The starting design is a 70-residue, four-helix minibinder set against a putative amidophosphoribosyltransferase from Lewinellaceae, whose sequence here may be just one domain. Every structure and outcome below comes from computation, with no experimental measurement behind it.

Target sequence: MEVKIACPKCDWEPDGHKHWICDNCSTVFDTFETTGICPSCKKQFKDTECISCTKLSPHLDWYRNLDDWLMEQLAKIRERILADTE

Starting binder: SKEEYKRIGRYVFLYALHTAPDKDVDEIMSVYESFERTINAGPDEDAMRIFLEKMKDLRFFLPKFYAVLQ

Co-folded model of the target and the binder:
């Protein structure tokens, strides 16, 4: 399976462009490139505004299949890397 | 591969950053910055192991992820 990024309310998909402005330092950035962090001042934004529907949603909610994808990847890594150290 | 481990590390970081109490955010960022530095410079399996063990030891994983890493 694959992680999909889309607005949890209207399904708008980020396009790789910088649409978000840090309210601390005015830097314009792509919040999905920086995991919700201003690249200049490092302020964390827990919510992300959708430019299509204008609603705020928790940044983490934009990442679909993330829980299942991580559990799958961590299980594979444990077998490959952490098992060697036991 | 290095690219695969970087992607996994980024999503582990993302999940921890957005689920942890505010008091832990600075340490989570510090651990991830160390991971990025080490995975670009040296053996990628060592960098990933150190990163995951540190995230586990500092309890930056949700309970379900701890079960996978035990």
């Amino acid at each position: 399976m694959e992680v999909k990024i889309a607005c949890p309310k209207c399904d708008w998909e980020p396009d790789g462009h910088k649409h978000w402005i840090c309210d601390n330092c005015s830097t314009v950035f792509d919040t999905f490139e920086t995991t919700g962090i201003c690249p200049s001042c490092k302020k964390q934004f827990k919510d992300t505004e959708c430019i299509s529907c204008t609603k705020l949603s928790p940044h983490l909610d934009w990442y679909r299949n993330l829980d299942d994808w991580l559990m799958e990847q961590l299980a594979k890594i444990r077998e490959r890397i952490l098992a060697d150290t036991e | 591969s290095k690219e695969e481990y970087k992607r996994i590390g980024r999503y582990v970081f993302l999940y921890a950053l957005h689920t942890a109490p505010d008091k832990d955010v600075d340490e989570i960022m510090s651990v991830y910055e160390s991971f990025e530095r080490t995975i670009n410079a040296g053996p990628d399996e060592d960098a990933m192991r150190i990163f995951l063990e540190k995230m586990k030891d500092l309890r930056f994983f949700l309970p379900k992820f701890y079960a996978v890493l035990q």

The binder's first helix lays Tyr11, Leu14 and Tyr15 across a hydrophobic target patch that includes Leu60, Tyr63, Leu66 and Leu70. Its second helix faces the target loop carrying Ile37 and Lys46, while the third and fourth follow the target helix bearing Leu74, Ile77 and Ile81. All changes are to the binder, and each variant is built on and compared with the current lead, initially this design.

The first variant, p.Ala67Tyr, ranks about the same as the start. Ala67, on helix 4, has no consistent target contact, and even the much larger tyrosine only grazes the target's Arg78. The change is set aside.

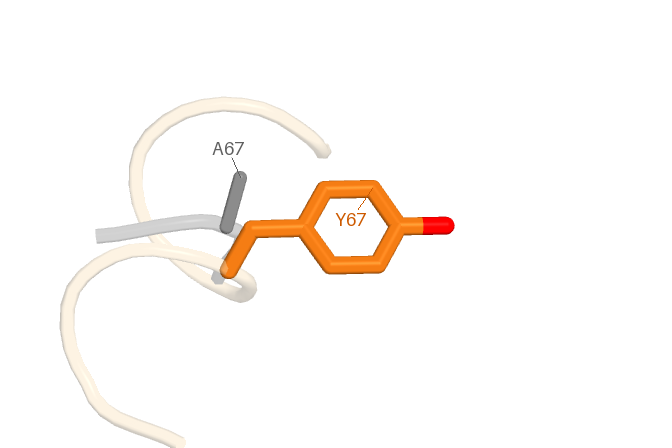
In p.Ala67Tyr, the old side chain is gray and the new one orange; target residues, blue in close-ups, are too distant to appear here. The close-ups each come from a single predicted structure, whose polar contacts are dashed; some don't hold up in repeat predictions, and the text doesn't count them.

With p.Arg10Glu/p.His18Arg, the modelled interface deteriorates. Both helix 1 positions lose hydrogen bonds to the target backbone: Arg10's to Phe32 and Glu33, and His18's to Thr35. Glu10 still touches target Thr35, and Arg18 target Leu60. The lost bonds may explain the decline, though neither change is tested alone.

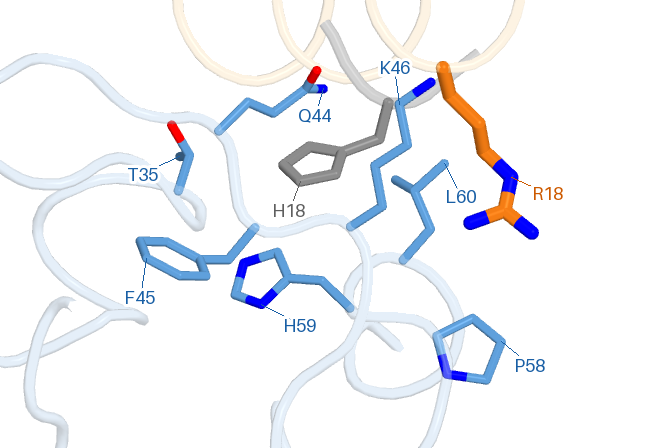
The p.His18Arg site, with target Thr35, His59 and Leu60.

Next, p.Tyr5Met/p.Phe65Leu leaves the ranking essentially unchanged. On helix 1, Met5 keeps tyrosine's contact with target Ile77 but drops its hydrogen bond to Arg80. On helix 4, Leu65 meets target Leu70, Met71 and Leu74 just as phenylalanine does, suggesting that an aromatic ring is optional there. The start remains the current lead.

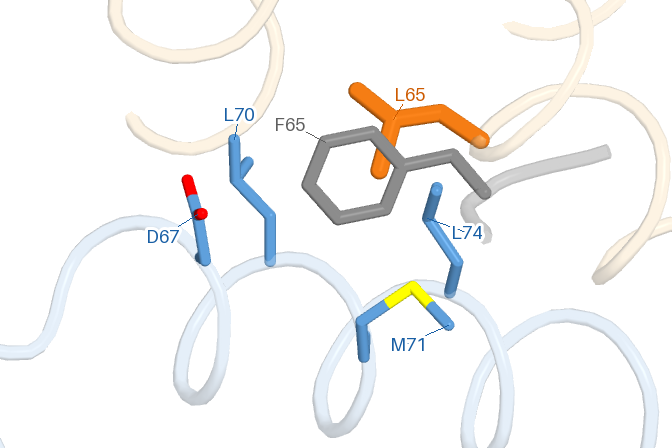
Target Asp67, Leu70, Met71 and Leu74 around p.Phe65Leu.

The pair p.Arg10Gly/p.Tyr15Lys ranks higher and becomes the current lead. Lys15 gives up tyrosine's contacts with target Leu66 and Leu70, but replaces a hydrogen bond to Asp67 with a salt bridge. Gly10 loses arginine's hold on the target loop altogether. The new charge pairing plausibly outweighs these losses, but the two changes cannot be judged separately.

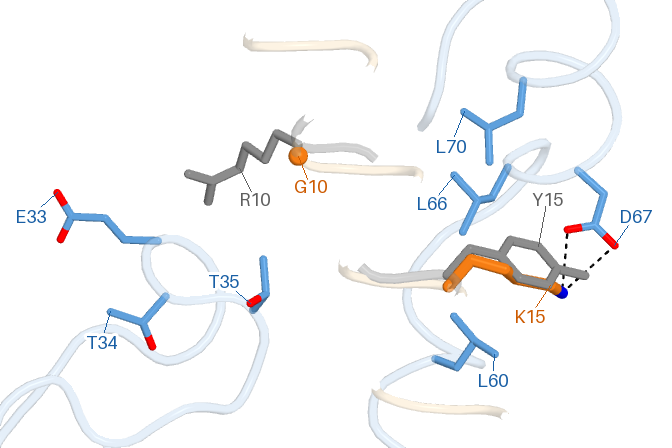
The changes p.Arg10Gly/p.Tyr15Lys, with target Glu33, Thr35, Leu60 and Asp67.

Making p.Leu17Ile neither raises nor lowers the rank appreciably. This helix 1 position hydrogen-bonds to target Gln44 through its backbone, which may make the side chain less important. Isoleucine keeps that bond and rests against Gln44, while losing a backbone bond to target Lys46. Leucine stays.

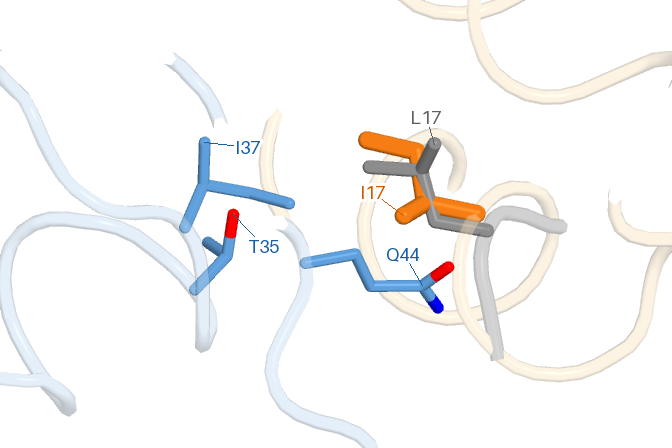
A view of p.Leu17Ile beside target Thr35, Ile37 and Gln44.

The modelled interface holds steady with p.Asp22Thr/p.Leu52Ala. On helix 2, Thr22 forfeits aspartate's salt bridge to target Lys46, and on helix 3, Ala52 hardly reaches target Ile81, which leucine leans against. Neither contact appears essential, but the pair is not kept.

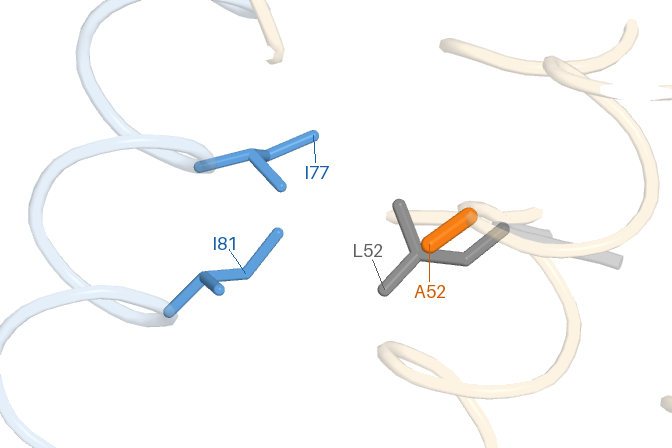
The p.Leu52Ala site, with target Ile77 and Ile81.

Variant p.Gly10Arg/p.Leu17Asn ranks level with the current lead, which stays in place. Arginine recovers its hydrogen bonds to the backbone of target Phe32 and Glu33, while Asn17 retains the backbone bond to target Gln44 but not Lys46. Either the restored bonds add little or asparagine offsets them.

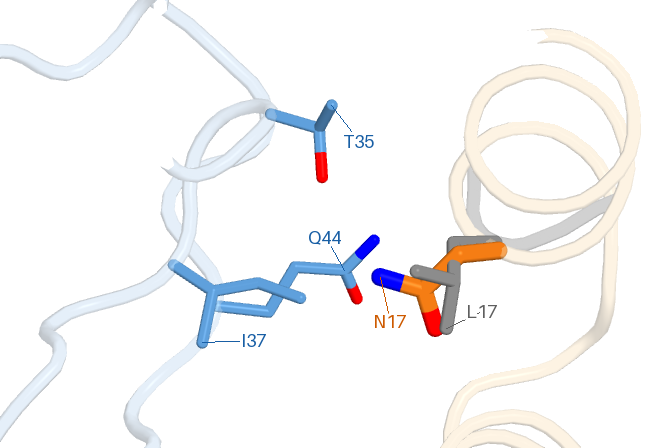
Target Thr35, Ile37 and Gln44 near p.Leu17Asn.

With p.Leu14Lys/p.Leu17Phe, the design ranks far lower. No reliable binding arrangement is predicted, so the new contacts are unknown. In the current lead, Leu14 nestles against target Thr35 and Tyr63, and putting a charge in that largely nonpolar spot is probably costly. The bulkier Phe17 could also contribute.

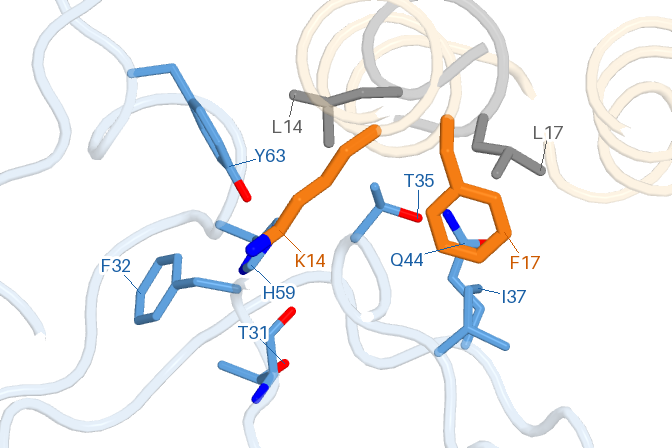
The p.Leu14Lys/p.Leu17Phe variant overlaid on the current lead's pose, with target Thr35, Ile37, Gln44 and Tyr63.

For p.Met29Phe/p.Met55Phe, the modelled interface deteriorates sharply. On helix 2, position 29 keeps its contact with target Ile37 but loses Lys42. On helix 3, position 55 loses target Leu74 and finds no steady replacement. Rigid rings may fit poorly where flexible methionines sit, although these modest contact losses do not explain so large a drop.

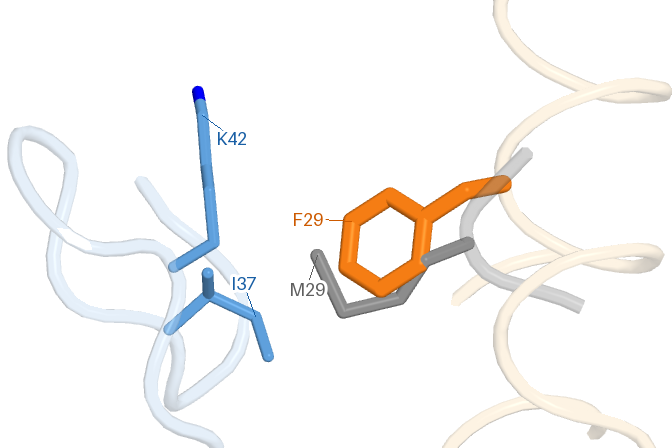
The p.Met29Phe site, with target Ile37 and Lys42.

Introducing p.Val25Arg/p.Tyr32Arg improves the modelled interface, and both helix 2 changes are carried forward. Where valine simply touches target Gln44, Arg25 also hydrogen-bonds to it and to the backbone of Lys42. Arg32 bonds to target Thr35, whereas tyrosine has no stable partner. Long hydrogen-bond donors seem to suit this polar loop, though each one's share is unknown.

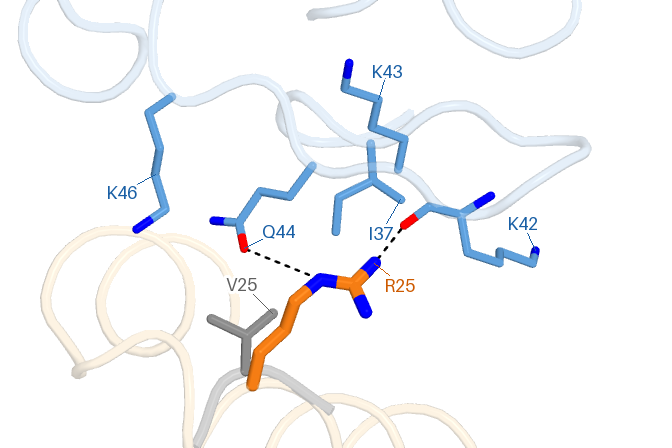
A view of p.Val25Arg beside target Lys42, Lys43 and Gln44.

On helix 1, p.Tyr11Leu/p.Val12Leu ranks lower. Tyr11 spans target Val3, Tyr63, Leu66, Trp69 and Leu70, and leucine no longer reaches Val3 or Leu70. Leu12 engages target Leu70, which valine only brushes, and adds Leu74, but binder Met55 loses Leu74 and binder Arg32 loses its hydrogen bond. Removing the broad aromatic ring is a likely cost, though crowding by Leu12 is also possible.

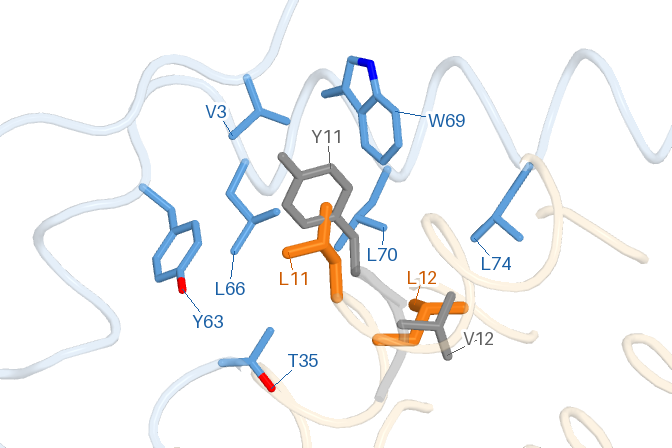
The changes p.Tyr11Leu/p.Val12Leu among target Val3, Tyr63, Leu66, Trp69, Leu70 and Leu74.

The ranking scarcely moves for p.Arg7Ala/p.Val68Met, and the current lead stands. On helix 1, Ala7 loses the salt bridge to target Glu2 and most of the contact with Trp69. On helix 4, Met68 covers the same target residues as valine: Met71, Leu74 and Ala75. The salt bridge looks dispensable in this combination.

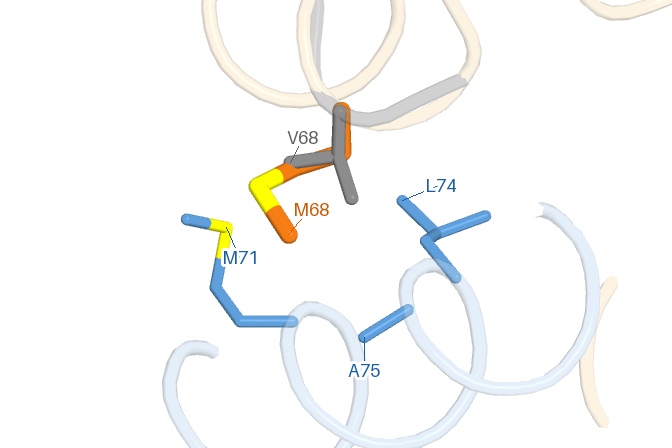
Target Met71, Leu74 and Ala75 around p.Val68Met.

The single change p.Gly10Lys ranks higher and joins the current lead. Where glycine offers no side chain, lysine lies against target Thr35 and hydrogen-bonds to the backbone of Phe32. Binder Leu14 and Met29 also gain contacts with target Leu66 and Lys42, respectively, while binder Arg32 loses its bond to Thr35. Fuller coverage of the loop may help, but arginine made similar contacts without a gain when paired with Asn17, so the backbone bond is an incomplete explanation.

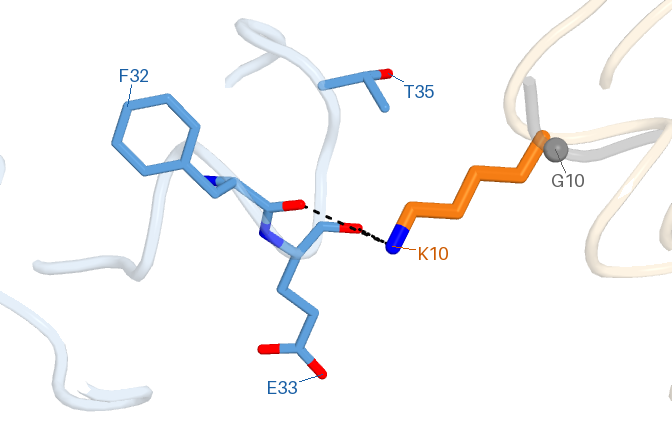
The p.Gly10Lys site, with target Phe32, Glu33 and Thr35.

On helix 2, p.Asp22Gln/p.Arg32Gln ranks about the same and is not adopted. Gln22 loses the salt bridge to target Lys46, again without evident cost. Position 32 trades a glancing contact with target Thr34 for one with Ile37, suggesting that Arg32 contributes little at this stage.

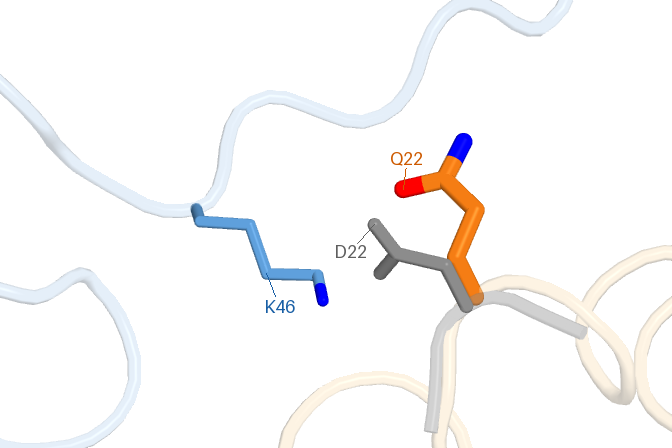
A view of p.Asp22Gln with target Lys46.

Variant p.Arg7Glu/p.His18Gln roughly ties the current lead and does not replace it. Glu7 loses the salt bridge to target Glu2 but still touches Trp69. Gln18 stays against target His59 and Leu60, exchanging histidine's bond to the Thr35 backbone for one to that of Phe45. This substitute bond, which Arg18 lacked, may explain the tolerance. Binder Lys10 also loses its backbone bond, with no net penalty.

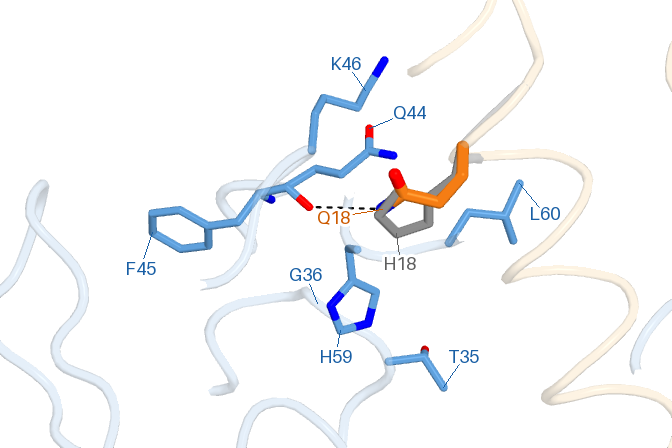
The p.His18Gln site, with target Thr35, Phe45, Lys46, His59 and Leu60.

With p.Tyr5Asn/p.Leu14Lys, the modelled interface deteriorates severely, and the binder can no longer be placed with confidence. The changes remove Tyr5, which meets target Ile77 and Arg80, and Leu14, now seated among target Thr35, Leu60, Tyr63 and Leu66. Both variants containing Lys14 fare this way, which points to a buried charge, although it is never tested alone.

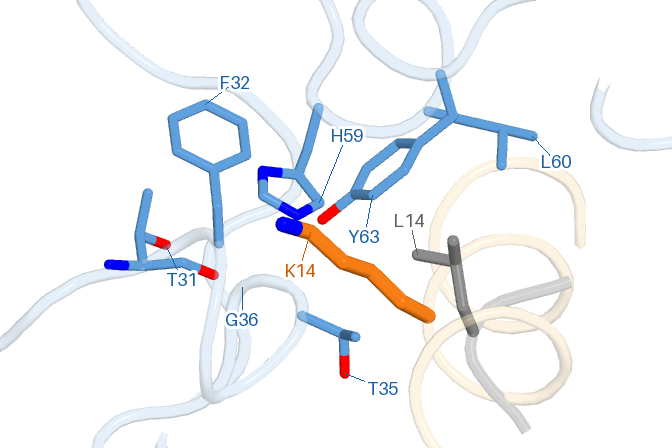
The p.Leu14Lys change overlaid on the current lead's pose, with target Thr35, Leu60 and Tyr63.

The best design overall differs from the start by p.Arg10Lys/p.Tyr15Lys/p.Val25Arg/p.Tyr32Arg. It ranks far higher than the start, and its interface is predicted with confidence.

Final binder: SKEEYKRIGKYVFLKALHTAPDKDRDEIMSVRESFERTINAGPDEDAMRIFLEKMKDLRFFLPKFYAVLQ

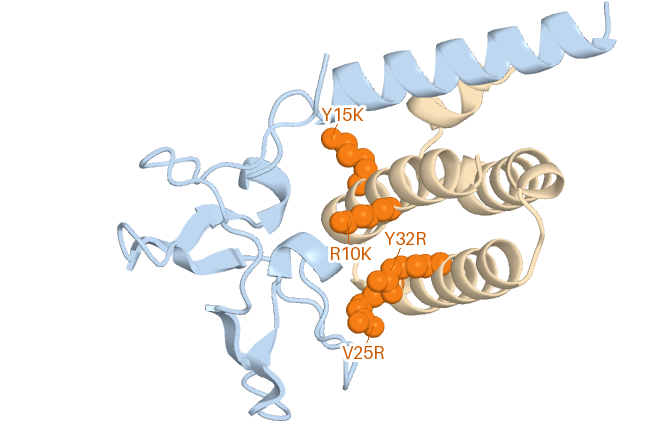
The whole final complex, with the target pale blue, the binder pale orange and the side chains that differ from the start as orange spheres.

Against this target, the predictions favor a hydrophobic center bordered by long polar side chains. At the center, they favor a broad aromatic at binder position 11 and leucine at 14, both facing the patch around target Tyr63 and Leu66. Binder Met55, Phe65 and Val68 extend the nonpolar surface around target Leu74, with leucine at 65 and methionine at 68 apparently acceptable. At the border, they favor Lys10 beside target Phe32 and Thr35, and histidine or glutamine at 18 to bond with the target backbone. Lys15 opposite target Asp67 and Arg25 reaching target Lys42 and Gln44 also belong to the preferred pattern, although each arrived with a second change.

Binder positions 7, 22 and 67 look more forgiving, as does 32 once Lys10 is present. The modelled results argue most strongly against lysine at 14 and against replacing both Met29 and Met55 with phenylalanine. They also disfavor paired leucines at 11 and 12, and glutamate at 10 combined with arginine at 18.